# A minibinder for an actinomycete acyl-CoA thioesterase

The binder covers an exposed β-strand edge and a neighbouring helix on an acyl-CoA thioesterase from Actinomycetes. Its third strand pairs with that edge, while its helix lies over a largely hydrophobic patch alongside.

Target sequence: MTAVWSAPVRYAECDQQGVVFNGHYLTWADEAATAWWIAVGMPYDELAVGGDTMVKAAALSWRSSARWGETVTVDARLASLGRTSLSLELDVRVDDRHCCTVTMTYVWVEDGAAAPWPERVRAALSQ

Starting binder, 64 residues: GESIYDEQIILFKGQLFRISAERKPSGEIKLRFILIDEDDNEVAVSFSLLLDVVNYYTFLIGDN

A model of the two together, with the target as the first chain:
Amino acid sequence: MTAVWSAPVRYAECDQQGVVFNGHYLTWADEAATAWWIAVGMPYDELAVGGDTMVKAAALSWRSSARWGETVTVDARLASLGRTSLSLELDVRVDDRHCCTVTMTYVWVEDGAAAPWPERVRAALSQ
Amino acid sequence: GESIYDEQIILFKGQLFRISAERKPSGEIKLRFILIDEDDNEVAVSFSLLLDVVNYYTFLIGDN
């Protein structure tokens, strides 16, 4: 797992007690996924050529809460790579305290249908 | 203790979702959202729609 994204918890992301609303972990995971794609050499303008990624599943597992005044870090790894899909595991933490694990399942889509990942994308993921 | 598990299909903004929820004895809560069509085949959607349903569902069940 490699840290790919970090940000301070914003006041607007929290309830009156300073506890982050559960849905914001998914937003942070998406920011981290974008950063992960950039890190593997596939910024969006290179990734989304001839098609695009879409989402077919997400799993979220909350273990503890992040709070206002803390900084979250998201670690990312490629959990699986299939013919038309891949899964990223995205662990949201505050220092060594794991808050939420998000697993996103992406599908490569061309003309509205699942299609095999382009060779240029597979090559980038093999490095 | 044993985990508490629930699964349901909801219609949200014209899209069907199969949602499973599990509360482990440790207190860990797991939610899984799978996008489906009327024949229960898995489909893909934009991240924006996924985020909307996650916010809707987590707010509906009162888990912050």

All structures and binding effects here come from computation rather than measurement. Each mutant is made from, and compared with, the best design so far. Mutations are always in the binder.

1. Phenylalanine goes in place of Leu51, a helix residue resting on target Leu26. The modelled interaction gets weaker. The ring still meets Leu26, but may fit there less comfortably than leucine.

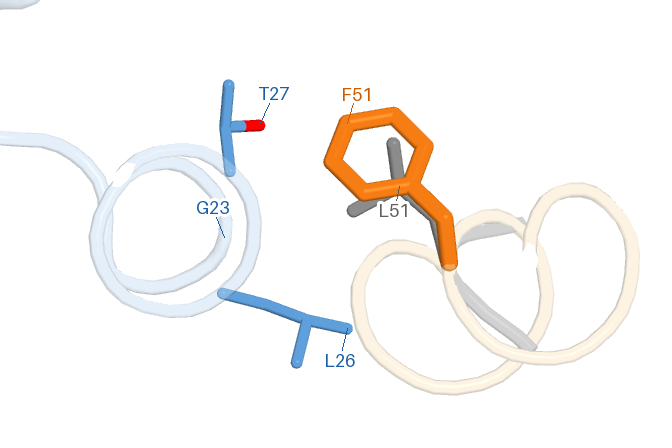
Phenylalanine (orange) in place of Leu51 (gray), with target Gly23, Leu26 and Thr27 (blue). Each close-up shows one of several predicted models, with close polar atoms joined by dashes; a bond that most other predictions lack is treated as absent in the text.

2. This mutant has glutamine in place of Glu42, a loop residue salt-bridged to target Lys56. Predicted binding is essentially unchanged. Glutamine only grazes target Lys56 and Ala57, suggesting that the bridge contributes little.

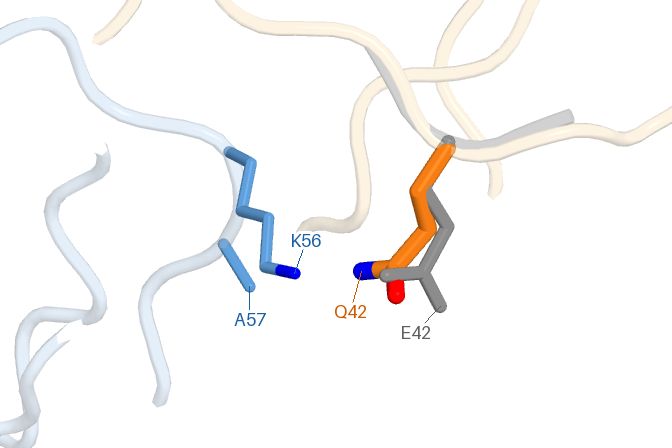
Glutamine in place of Glu42, with target Lys56 and Ala57.

3. Aspartate stands in place of Ala44, which touches target Met54 and Val107 from a loop. The mutation is predicted to diminish binding. Aspartate keeps both neighbours, probably at the cost of putting charge against nonpolar groups. Binder Leu35 also loses its backbone hydrogen bond and packing with target Lys56.

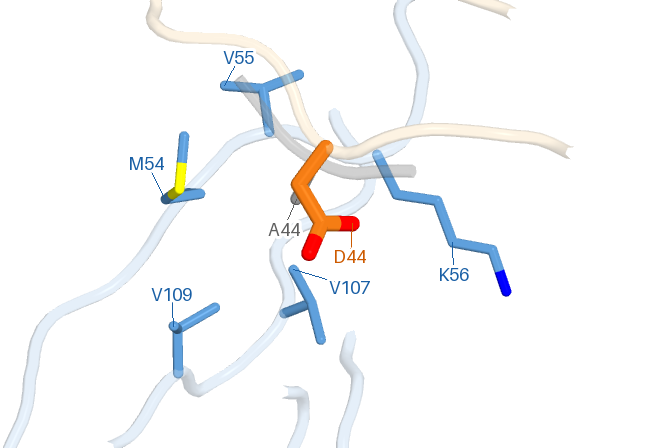
Aspartate in place of Ala44, with target Met54, Lys56 and Val107.

4. Alanine goes in place of Leu35, a strand residue that leans on target Lys56 and pairs with its backbone. The modelled interaction gets stronger, and Ala35 is carried forward. The backbone bond survives, while binder Glu42 and Val45 gain packing against target Lys56 and Val55, respectively. Less bulk may let their loop settle closer.

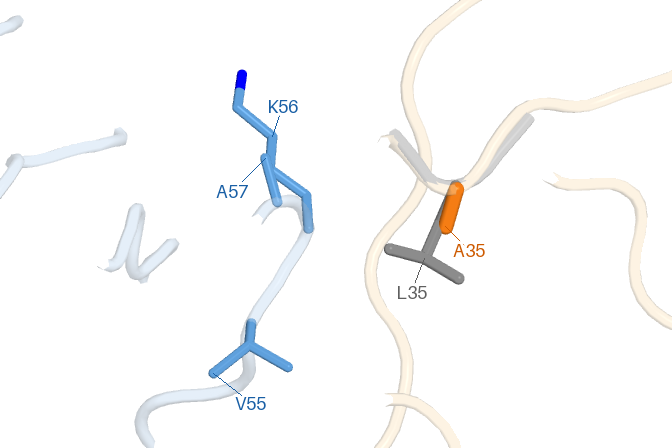
Alanine in place of Leu35, with target Val55, Lys56 and Ala57.

5. Histidine appears in place of Leu51, the helix contact with target Leu26. Predicted binding holds steady, so leucine stays. Histidine touches Leu26 and hydrogen-bonds to target Thr27, perhaps offsetting the cost of a ring as phenylalanine cannot.

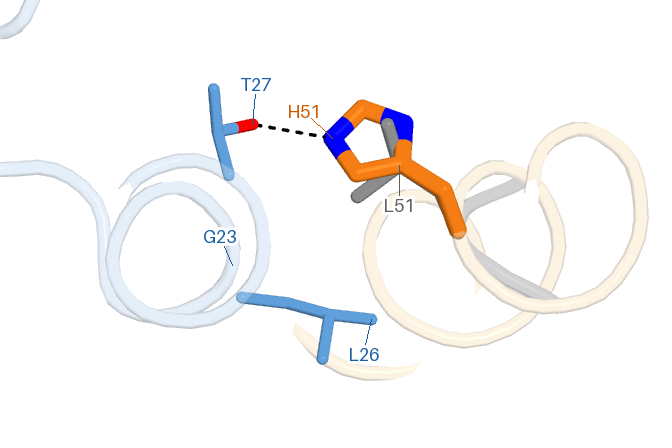
Histidine in place of Leu51, with target Leu26 and Thr27.

6. The loop takes isoleucine in place of Ser46, which only brushes target Met54 and Val55. Little changes in computed binding. Isoleucine makes equally faint contact, so its extra hydrophobic surface apparently goes unused.

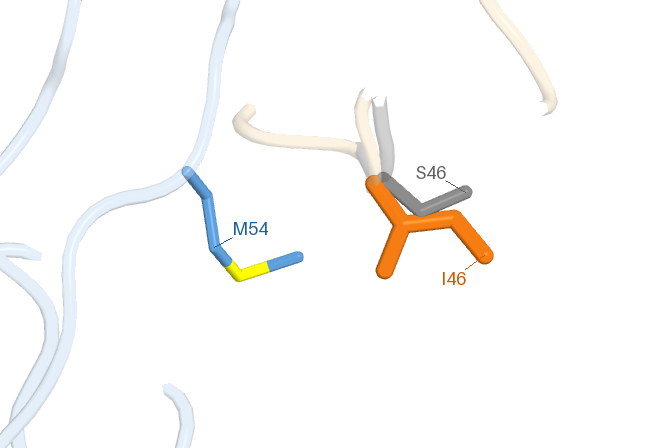
Isoleucine in place of Ser46, with target Met54.

7. Asparagine in place of Glu42 accompanies aspartate in place of Asn64. The old residues form a salt bridge with target Lys56 and a hydrogen bond with target Asn22, respectively. The modelled interaction is about as strong as before. Asn42 bonds to the Lys56 backbone, while Asp64 finds no lasting partner. Both original links seem dispensable, though the effects could cancel.

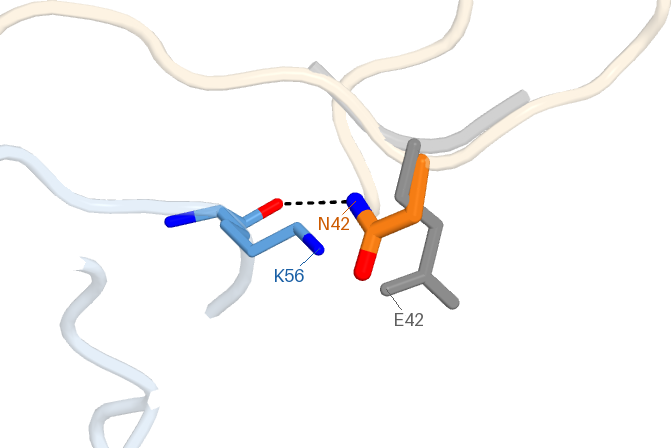
Asparagine in place of Glu42, with target Lys56.

8. The strand receives phenylalanine in place of Lys30, which lies against target Ser61. The predicted effect is neutral. The ring contacts target Ala59 instead, apparently trading one modest contact for another.

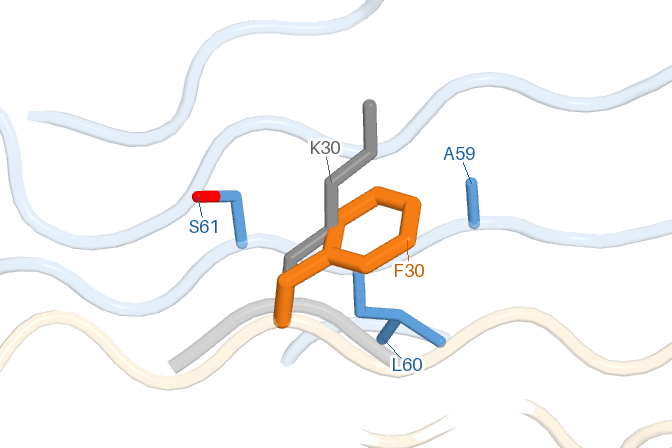
Phenylalanine in place of Lys30, with target Ala59 and Ser61.

9. This mutant combines glycine in place of Leu31, which touches target Trp62, with isoleucine in place of Ala44, beside target Met54. Computed binding stays level. Gly31 loses the Trp62 contact but retains backbone pairing with target Leu60, while Ile44 extends to target Val107, Val109 and Ala114. A gain in the loop may balance a loss on the strand.

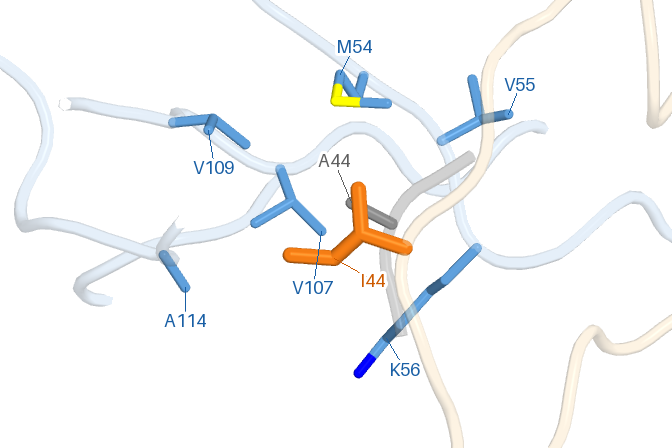
Isoleucine in place of Ala44, with target Met54, Val107, Val109 and Ala114.

10. Glutamate goes in place of Phe47, a helix residue nestled against target Leu26, Asp30 and Met104. The modelled interaction hardly changes in strength. Glutamate touches target Val55 and sits near the like charge of Asp30. Losing aromatic packing and adding repulsion would usually hurt, and the contacts do not explain this tolerance.

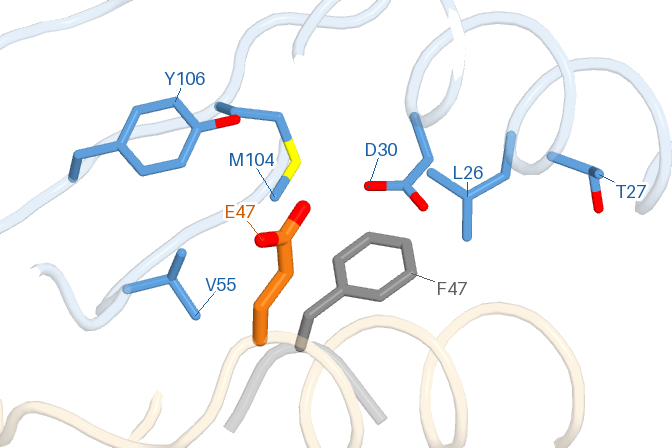
Glutamate in place of Phe47, with target Leu26, Asp30, Val55 and Met104.

11. The chain ends with isoleucine in place of Asn64, which hydrogen-bonds to target Asn22. Binding is predicted to remain similar. Isoleucine rests against Asn22 and target Trp62, so packing may substitute for the polar link.

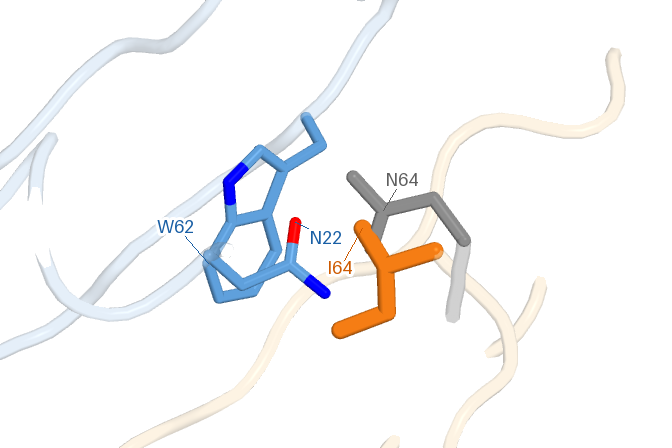
Isoleucine in place of Asn64, with target Asn22 and Trp62.

12. Arginine stands in place of both Glu28 and Ala44. The strand glutamate hydrogen-bonds to target Ser61 and forms a salt bridge with target Arg63, while the alanine touches target Met54. No clear shift in binding is predicted. Arg28 lies along Arg63 and bonds to its backbone. Arg44 adds packing with target Val107, Ala113 and Ala114 and bonds to the backbone of target Gly112. These contacts may repay the loss of the glutamate's links.

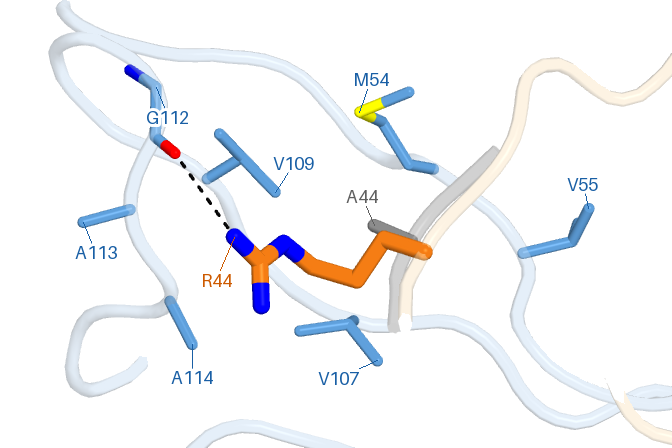
Arginine in place of Ala44, with target Met54, Val107, Gly112 and Ala114.

13. Glutamine in place of Ala35, the backbone partner of target Lys56, comes with tyrosine in place of Leu51, which contacts target Leu26. Together they are predicted to diminish binding. Gln35 loses the backbone bond, and Tyr51 shifts to target Gly23 and His24. Added bulk could be responsible at either site, in line with mutants 1 and 4.

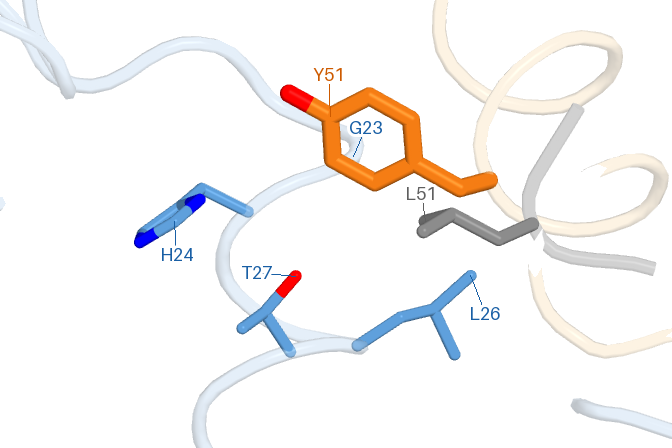
Tyrosine in place of Leu51, with target Gly23, His24 and Leu26.

14. Alanine goes in place of Glu28, the partner of target Ser61 and Arg63, and arginine in place of Ala44, next to target Met54. The modelled interaction gets weaker. Arg44 again bonds to target Gly112, but Ala28 merely skims target Trp62. Only position 28 distinguishes this from mutant 12, which suggests that a side chain long enough to reach Arg63 matters more than its charge.

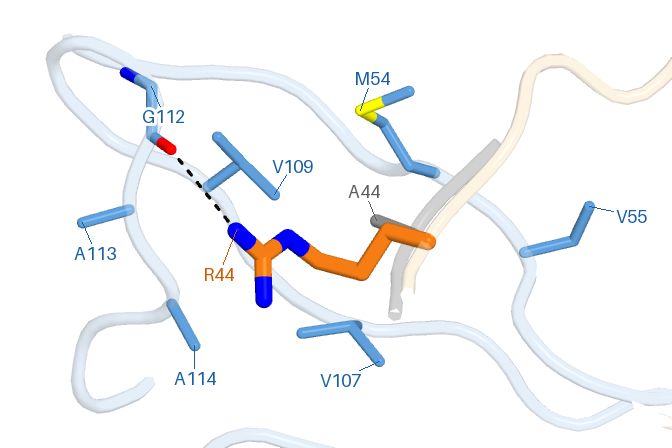
Arginine in place of Ala44, with target Met54, Val107 and Gly112.

15. The strand carries phenylalanine in place of Arg32, which faces target Ala59. Predicted binding is much the same. The ring covers both Ala57 and Ala59 of the target, whose small side chains probably offer little surface to bury.

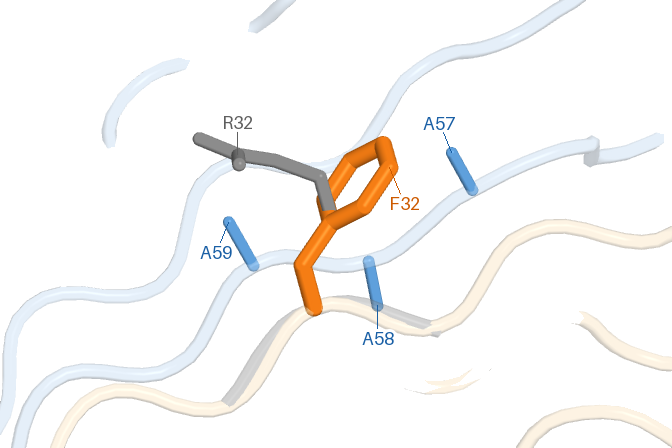
Phenylalanine in place of Arg32, with target Ala57 and Ala59.

16. Asparagine in place of Ile29 joins leucine in place of Phe33. The old residues pair with the backbones of target Trp62 and Ala58, respectively, and Phe33 also touches target Leu60. Computed binding neither rises nor falls appreciably. Leu33 now rests on Ala58, and both backbone bonds persist, which probably explains the tolerance.

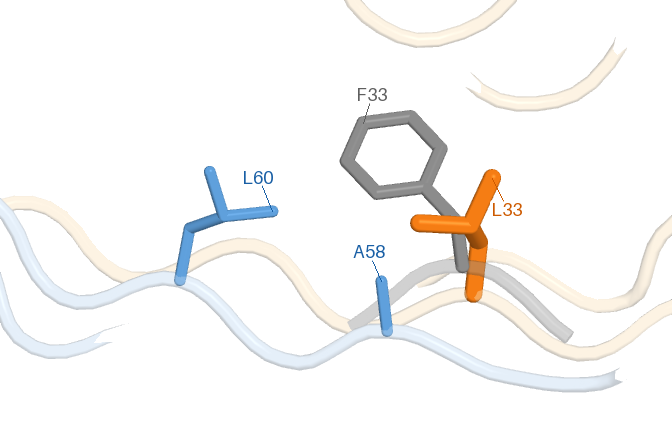
Leucine in place of Phe33, with target Ala58 and Leu60.

17. This mutant has valine in place of Phe33, over target Leu60, and methionine in place of Ala44, against target Met54. The modelled interaction keeps roughly its strength. Val33 retains its backbone bond but loses Leu60, while Met44 spreads onto target Val107, Val109, Ala113 and Ala114. As in mutant 9, loop packing may compensate for a smaller strand residue.

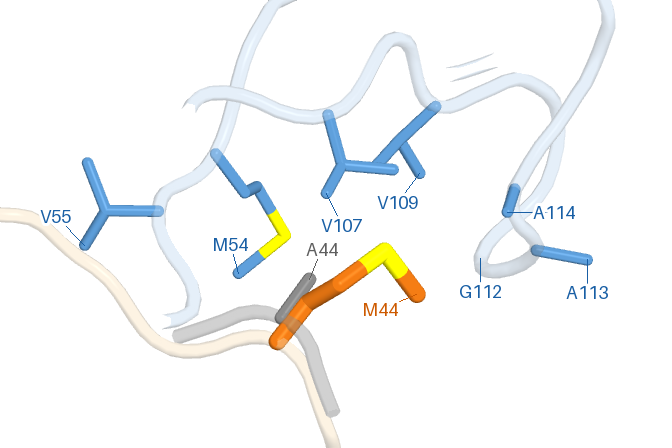
Methionine in place of Ala44, with target Met54, Val107, Val109 and Ala114.

18. Tyrosine goes in place of Ile29, whose backbone pairs with target Trp62. The mutation is predicted to make little difference. Tyrosine keeps that pairing and adds packing against Trp62. As with asparagine here, the backbone seems to matter more than the side chain.

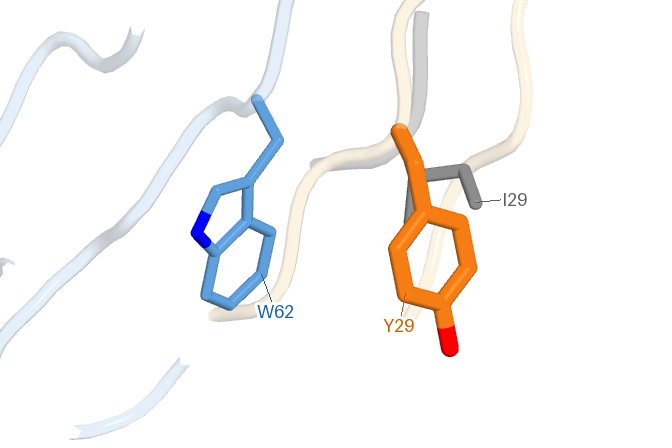
Tyrosine in place of Ile29, with target Trp62.

19. Valine in place of Arg32, which touches target Ala59, accompanies leucine in place of Asp63, a tail residue that scarcely reaches target Asn22. The pair is predicted to boost binding, and both are kept. Val32 still meets Ala59. Leu63 and binder Thr58 settle against target Trp62, and both Leu63 and binder Asn64 make backbone hydrogen bonds to Asn22. Leucine may anchor the tail on the aromatic ring while β-branched valine steadies the strand, but their contributions cannot be separated.

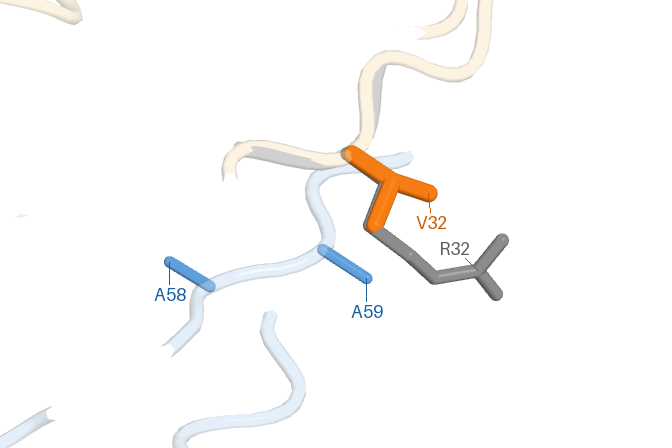
Valine in place of Arg32, with target Ala58 and Ala59.

The best design overall is mutant 19, with alanine in place of Leu35, valine in place of Arg32 and leucine in place of Asp63. Its modelled interaction is far stronger than that of the starting binder, and its interface is predicted with confidence.

Final sequence: GESIYDEQIILFKGQLFRISAERKPSGEIKLVFIAIDEDDNEVAVSFSLLLDVVNYYTFLIGLN

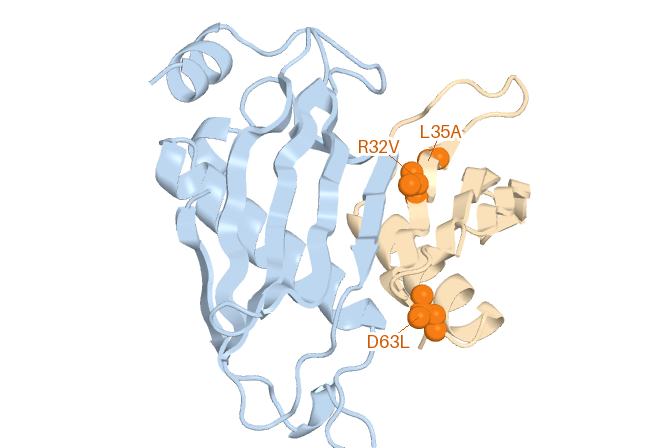
The final complex, with the target pale blue, the binder pale orange and the side chains of binder Val32, Ala35 and Leu63 as orange spheres.

The predictions favor a binder that extends the target's sheet, with positions 29, 31, 33, 35 and 45 pairing with the backbones of target Trp62, Leu60, Ala58, Lys56 and Val55. Much of the binder strand tolerates varied side chains, but position 35 does best small, and position 28 appears to need enough length to reach target Arg63. Valine at 32 is favored together with leucine at 63, which covers target Trp62.

Binder helix positions 47, 50, 51 and 54 present hydrophobic side chains to the patch around target Leu26, although 47 accepts glutamate and 51 accepts histidine. Binder position 44 suits alanine and, in paired mutations, accommodates isoleucine, methionine or arginine. The predictions argue against aspartate at 44, phenylalanine and possibly tyrosine at 51, bulk at 35, and alanine at 28.